# Mutating a minibinder against ribulose-phosphate 3-epimerase

The target is ribulose-phosphate 3-epimerase from Bacillota.

Target sequence: MQNYIIPSLASANQLCLGTEAELVEQKGYSELHLDIEDGNFIHNITFGERTLLSLRNVSPLHFNVHLMVTEPVAYLPLLKKLSPCSVFFHAESTQHIAEFLSLFEENNITVGLAFLPFTALNNYAYLIQRCHSILLMTSEPDGKNQCFIDTMVDKIKKASQDFPQQAIWTDGGISFNRAKTLLSAGVKKVVIGRDFFSNL

Starting binder: SQAEEDLRELRELIRRNPDNPEIQYYIAFYTGEDPLKYKEAIEDDEDSRRFVELMIRLRREYRRRGLPVAEIFA

Predicted structure:
Amino acid sequence: MQNYIIPSLASANQLCLGTEAELVEQKGYSELHLDIEDGNFIHNITFGERTLLSLRNVSPLHFNVHLMVTEPVAYLPLLKKLSPCSVFFHAESTQHIAEFLSLFEENNITVGLAFLPFTALNNYAYLIQRCHSILLMTSEPDGKNQCFIDTMVDKIKKASQDFPQQAIWTDGGISFNRAKTLLSAGVKKVVIGRDFFSNL
Amino acid sequence: SQAEEDLRELRELIRRNPDNPEIQYYIAFYTGEDPLKYKEAIEDDEDSRRFVELMIRLRREYRRRGLPVAEIFA
Repeated sequence: MQNYIIPSLASANQLCLGTEAELVEQKGYSELHLDIEDGNFIHNITFGERTLLSLRNVSPLHFNVHLMVTEPVAYLPLLKKLSPCSVFFHAESTQHIAEFLSLFEENNITVGLAFLPFTALNNYAYLIQRCHSILLMTSEPDGKNQCFIDTMVDKIKKASQDFPQQAIWTDGGISFNRAKTLLSAGVKKVVIGRDFFSNL
Repeated sequence: SQAEEDLRELRELIRRNPDNPEIQYYIAFYTGEDPLKYKEAIEDDEDSRRFVELMIRLRREYRRRGLPVAEIFA
């Protein structure tokens, strides 16, 4: 059951990310969720390139990079240096989703689509079916106290029925208790930040 | 020394776990091989947890001494 939890380093002590990653590793987790926020798609800025490269040099964990940015393909050179890694970019960030999926795939980077809470999935079905996984946000990414949006459970159940070949990830305002409910709804991976690191 | 004891125990864990995917993932990562071929098989087990504990201590010691971490596996 712990293998379904992906700790979000954005909620860790930002002054000692290397130590925080070692603690995640010591607790038996194999993957980190790393939000990149560019101040444009989301009114917040998180990790810079040097920070992530330094983290790669000291952590053997797999990196799952969540691009909350207006130009996802600008990050391709960084992602190649962060291997082993996977990436989610937001469907709302571009009209060139198919092109960007192909570009990441051609560069051997596992890629999936992420969706904001308000974004309906129906019109993206043909693009979702190209992905191994999708990420459904369950809180508003507004840089405040992110609270889980209860109606997202229905969206997740619908997505699980509509996209049975895709692994569904969820991210936003999720406690350890909530994560169990999300597994029952068809979620395969749960991103947990504040609740993970407050109990680390 | 503690580092010498840790290294001996780590080597024994490697020897008795030739097919453990988490242990093989770490060895590949630090020796410049492709660790991703082991990623999907990684499972939580007692030997993997002990291996990680020893690796954390040994990595810190090798970095303190200015030695490449890959030399743990030499």

Every structure and binding outcome here is predicted by computation rather than measured.

## 1. I56H

Swapping in I56H is predicted to leave the binder much weaker than the starting design, which remains the incumbent. Ile56, in the binder's helix 4, rests against target Gln26. With histidine, the complex cannot be modelled reliably, perhaps because a rigid polar ring fits this spot poorly.

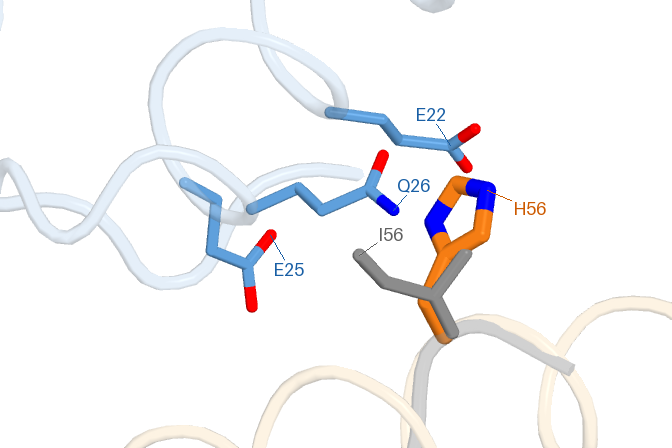
I56H laid onto the incumbent's pose, with the old side chain gray, the new one orange, and target Glu22, Glu25 and Gln26 blue. The close-ups each come from a single predicted structure, whose polar contacts are dashed; the text goes by what most predictions agree on, which may be fewer bonds.

## 2. I56R

The predicted effect of I56R is that binding gets neither stronger nor weaker. Where isoleucine touches target Gln26, arginine lies along Glu22, Glu25 and Gln26, forming a salt bridge to Glu22 and a hydrogen bond to Gln26. The cost of ordering and desolvating a long charged side chain may cancel those gains. Ile56 stays.

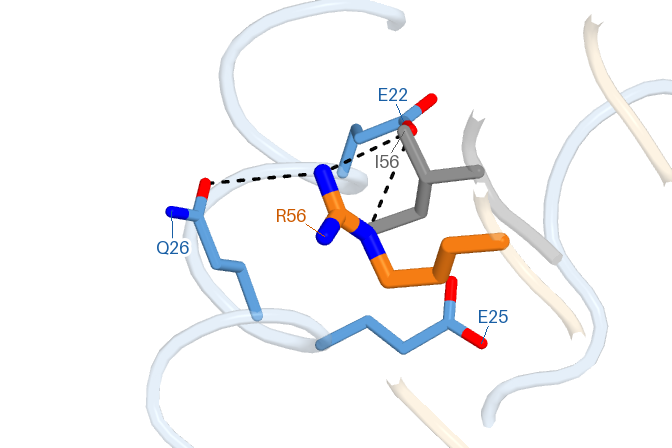
I56R with target Glu22, Glu25 and Gln26.

## 3. L36Q

The modelled interaction of the L36Q mutant gains greatly in strength over the incumbent. Leu36, in binder helix 3, touches target Pro84; glutamine instead lies against target His62 and hydrogen-bonds to Thr110. Binder Lys39 also gains contact with target Glu31, and binder Asp44 bonds to the backbone of target Met1. An amide probably suits this partly polar patch better than a hydrocarbon does. L36Q is carried forward.

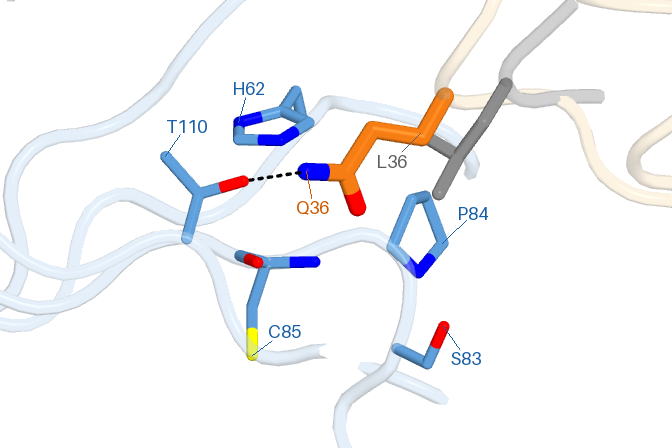
L36Q with target His62, Ser83, Pro84, Cys85 and Thr110.

## 4. I56L

For I56L, the predicted binding outlook is strongly negative. Binder Ile56 now touches target Glu22, Glu25 and Gln26, whereas the mutant finds no dependable placement. Leucine is the same size but branches farther from the backbone, so shape may matter more than hydrophobicity here, with flexible arginine able to adapt. The mutation is dropped.

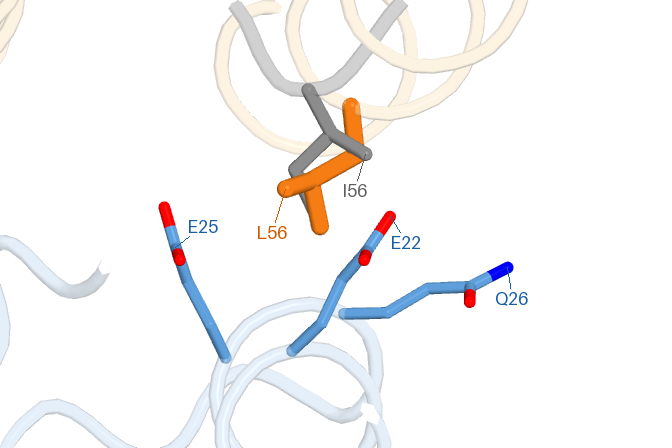
I56L with target Glu22, Glu25 and Gln26.

## 5. K39F

In the prediction, K39F appears to impair binding severely. Lys39, in binder helix 3, lies against target Glu31 and His62 and forms a salt bridge with Glu31. The mutant's contacts are too uncertain to read, but a bulky neutral ring cannot replace that charge pair. Lys39 stays.

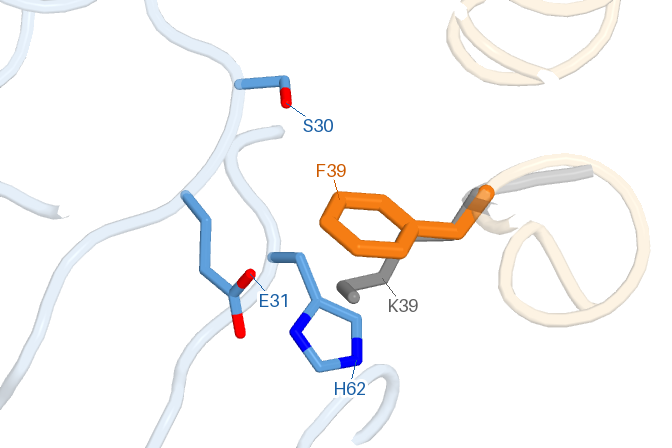
K39F laid onto the incumbent's pose, with target Ser30, Glu31 and His62.

## 6. D44N

With D44N, the binder's computed affinity holds steady. Asp44, in a binder loop, touches target Met1 and hydrogen-bonds to its backbone. Asparagine keeps the touch without the bond, suggesting that neither the bond nor the negative charge contributes much. The incumbent is unchanged.

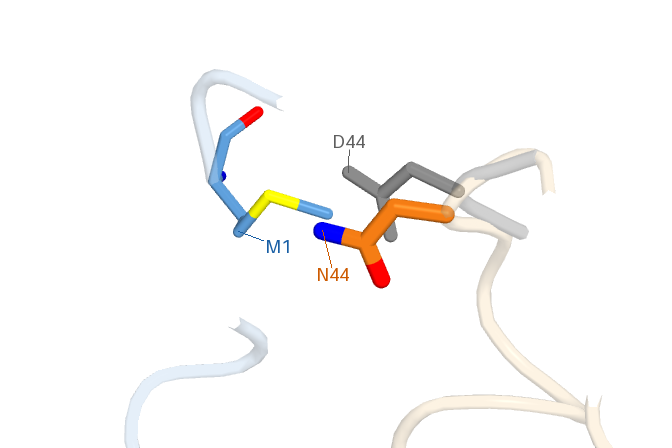
D44N with target Met1.

## 7. Y25R

Swapping in Y25R is expected to leave a far weaker binder. Tyr25, in binder helix 2, hydrogen-bonds to the backbone of target Pro60 and His62. Arginine keeps the Pro60 bond and still bonds to His62, though no longer to its backbone. Nearby, binder Gln36 trades its contacts with target His62 and Thr110 for a bond to Ser83, and binder Lys39 stops resting against target Glu31. The tyrosine may therefore help seat its neighbors, and it is retained.

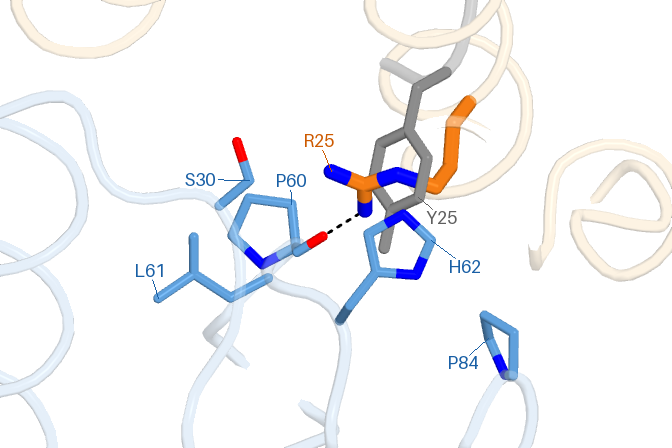
Y25R with target Ser30, Pro60, Leu61, His62 and Pro84.

## 8. Y30I

The predicted effect of Y30I is that binding gets much weaker. Tyr30, in binder helix 2, sits against target Pro60, and the mutant gives no trustworthy bound structure. Aromatic faces pair well with proline rings, an arrangement isoleucine probably cannot imitate. Tyr30 stays.

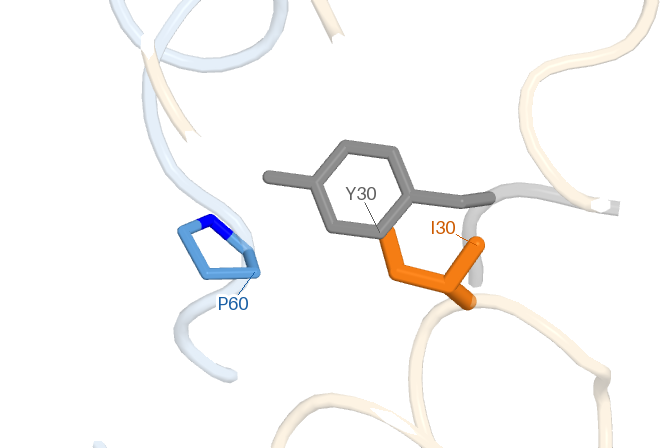
Y30I with target Pro60.

## 9. R59H

The R59H mutant's predicted interaction loses a great deal of strength against the incumbent. Arg59, in binder helix 4, forms salt bridges with target Glu22 and Glu25. The mutant cannot be placed with any certainty; histidine, shorter and mostly neutral, is presumably unable to serve both carboxylates. Arg59 stays.

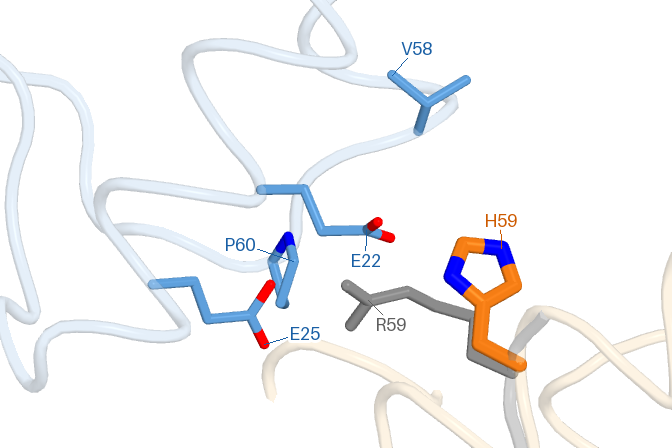
R59H laid onto the incumbent's pose, with target Glu22, Glu25, Val58 and Pro60.

## 10. K39I

The computed binding outlook for K39I is sharply negative. Isoleucine cannot make binder Lys39's salt bridge to target Glu31, and no reliable complex emerges. Two differently shaped hydrophobic residues now fare alike, which points to a need for lysine's charge or flexible reach. The incumbent stands.

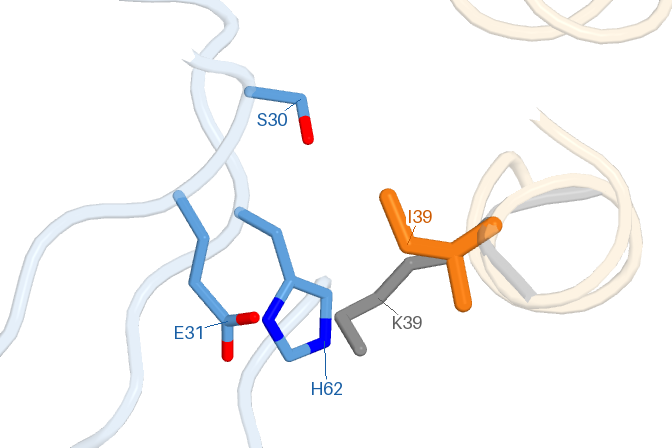
K39I laid onto the incumbent's pose, with target Ser30, Glu31 and His62.

## 11. E22R

E22R appears to improve predicted binding. The binder's own Glu22, in helix 2, has no lasting contact with the target, while arginine reaches target Gly28 and hydrogen-bonds to its backbone. A long hydrogen-bond donor plausibly suits this loop, where glycine leaves the backbone accessible. Elsewhere, binder Glu40 gains a salt bridge to target Lys189 but approaches the like-charged Glu31, and binder Asp44 loses its bond to target Met1. E22R joins L36Q in the incumbent.

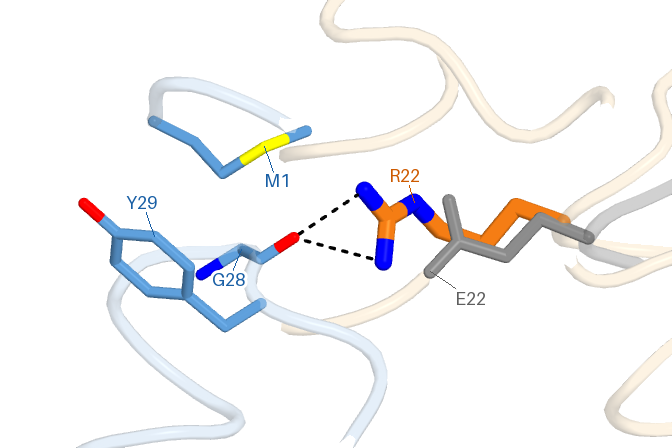
E22R with target Met1, Gly28 and Tyr29.

## 12. Y26M

When the binder takes Y26M, its predicted affinity falls. Tyr26, in binder helix 2, touches target Glu25 and Pro60 and hydrogen-bonds to Glu25. Methionine keeps only Pro60. New contacts from binder Ile42 to target Ser30 and binder Arg59 to target Pro60 apparently do not repay the loss of the ring and hydroxyl. Tyr26 stays.

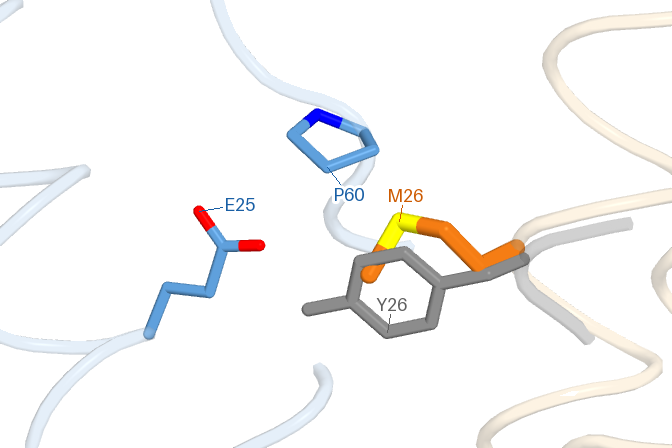
Y26M with target Glu25 and Pro60.

## 13. K39P

Swapping in K39P is predicted to leave the binder weaker. Proline gives up lysine's contacts with target Glu31 and His62, and binder Glu40 exchanges its salt bridge to target Lys189 for a hydrogen bond to His62. The missing positive charge is again a plausible cause, though the contacts do not establish why proline costs less than phenylalanine or isoleucine. The mutation is dropped.

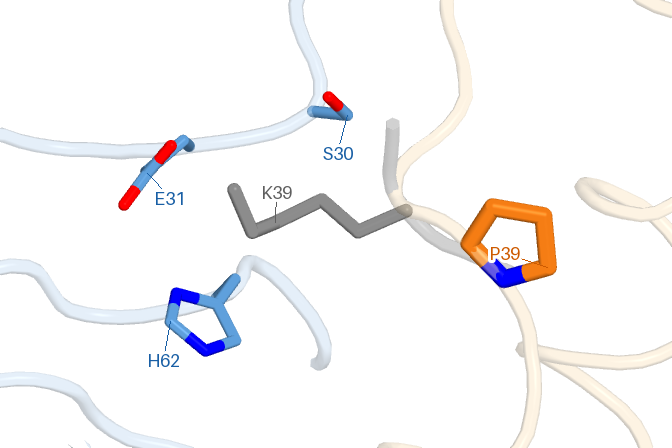
K39P with target Ser30, Glu31 and His62.

## 14. R63M

The expected effect of R63M is that binding stays about the same. Arg63, in binder helix 4, leans on target Val58 and bonds to its backbone. Methionine preserves the packing while binder Arg59 picks up the backbone bond, which may explain the tolerance. The incumbent keeps Arg63.

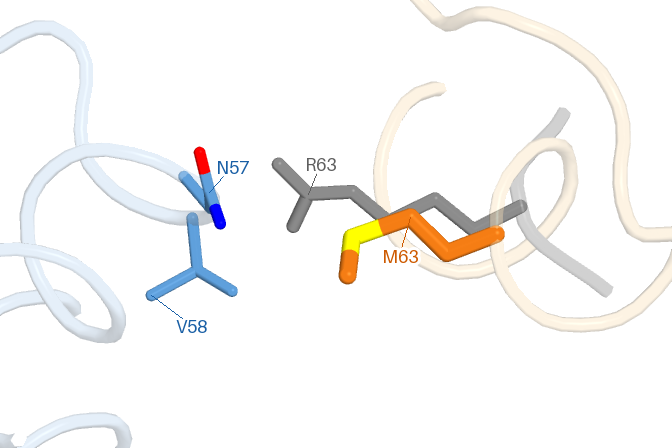
R63M with target Asn57 and Val58.

## 15. R60D

The R60D mutant's modelled interaction loses much of the incumbent's strength. Arg60, in binder helix 4, forms a salt bridge with target Glu22. The mutant's position is unresolved, but aspartate would be expected to turn that attraction into repulsion. Arg60 stays.

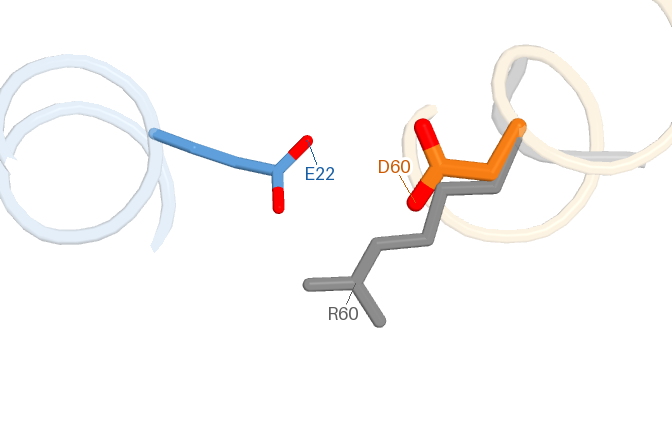
R60D laid onto the incumbent's pose, with target Glu22.

## 16. R60N

For R60N, the predicted outlook is strongly negative. Asparagine loses the salt bridge to target Glu22 and makes no persistent contact in its place, while binder Gln36 loses a hydrogen bond it now makes to target His62. Since even a neutral replacement is costly, the salt bridge itself probably matters. The incumbent stands.

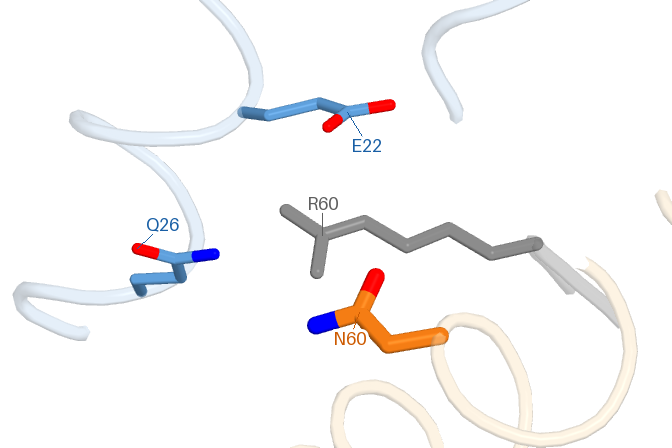
R60N with target Glu22 and Gln26.

## 17. D44K

D44K appears to impair computed binding greatly. Lysine loses binder Asp44's contact with target Met1. Binder Lys39 also stops lying against target Glu31, and binder Glu40 parts from both Glu31 and Lys189 of the target. Because asparagine is tolerated, lysine's length or positive charge is a likelier cause than loss of the acid. Asp44 stays.

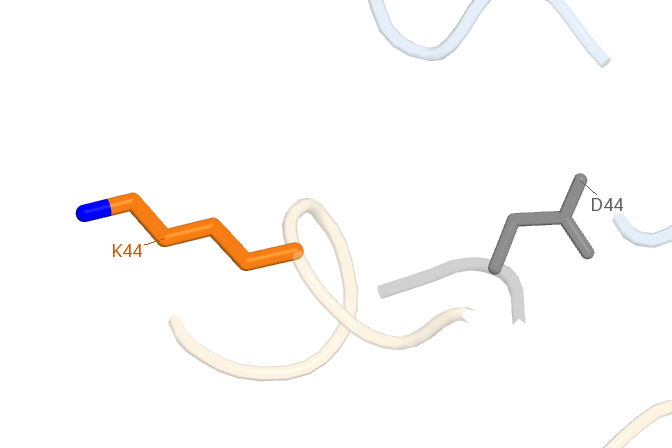
D44K with the incumbent laid onto the mutant's pose and no target residue near enough to draw.

## 18. S1G

With S1G, the binder's predicted affinity falls steeply. Neither serine nor glycine at the binder's N-terminus holds a contact with the target, yet the binder shifts. Its Arg22, Tyr25 and Tyr26 lose hydrogen bonds to target Gly28, His62 and Glu25, respectively, although Tyr25 and Phe29 gain some packing. The contacts do not explain how this mutation causes the shift. Ser1 stays.

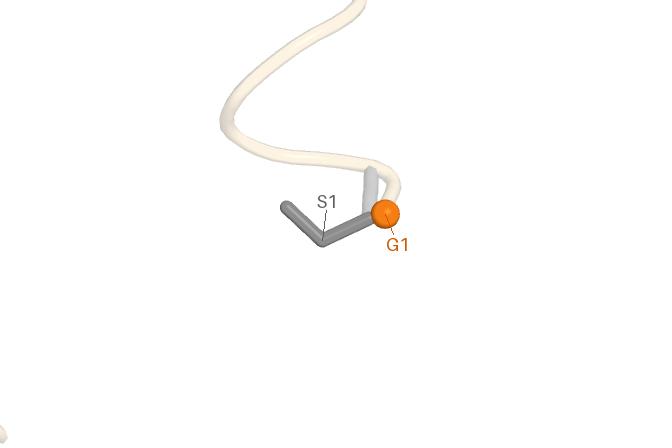
S1G with the incumbent laid onto the mutant's pose and no target residue near enough to draw.

## The final design and what the target favors

The best design carries L36Q and E22R and is predicted to bind far better than the start.

Final binder: SQAEEDLRELRELIRRNPDNPRIQYYIAFYTGEDPQKYKEAIEDDEDSRRFVELMIRLRREYRRRGLPVAEIFA

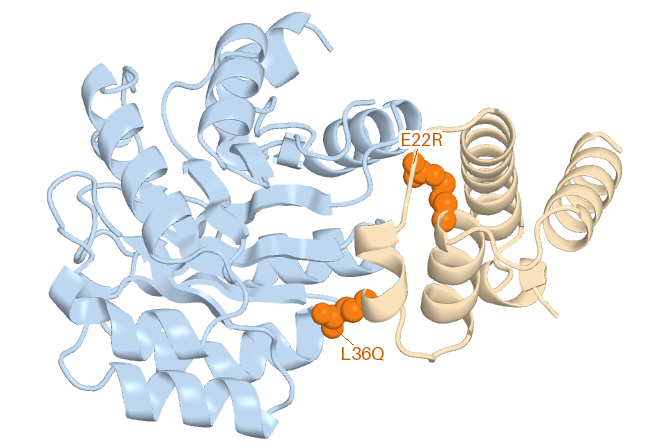
The final complex, with the target pale blue, the binder pale orange and the side chains from E22R and L36Q as orange spheres.

The predictions favor aromatic residues on binder helix 2 around target Pro60. Tyr25, Tyr26 and Tyr30 each outperform the replacement tried, and the first two add hydrogen bonds; neighboring Phe29 also contacts the target but is untested. On the same helix, arginine at 22 reaches the backbone of target Gly28.

On binder helix 3, they favor polar partners for target His62 and Glu31: glutamine over leucine at 36, and lysine at 39. On helix 4, they favor Arg59 and Arg60 facing the target's acidic Glu22 and Glu25 patch. Binder position 56 accepts isoleucine or arginine, 63 arginine or methionine, and 44 aspartate or asparagine.

The predictions argue against removing the binder's positive charges at 39, 59 or 60, and against histidine or leucine at 56, lysine at 44 and glycine at 1.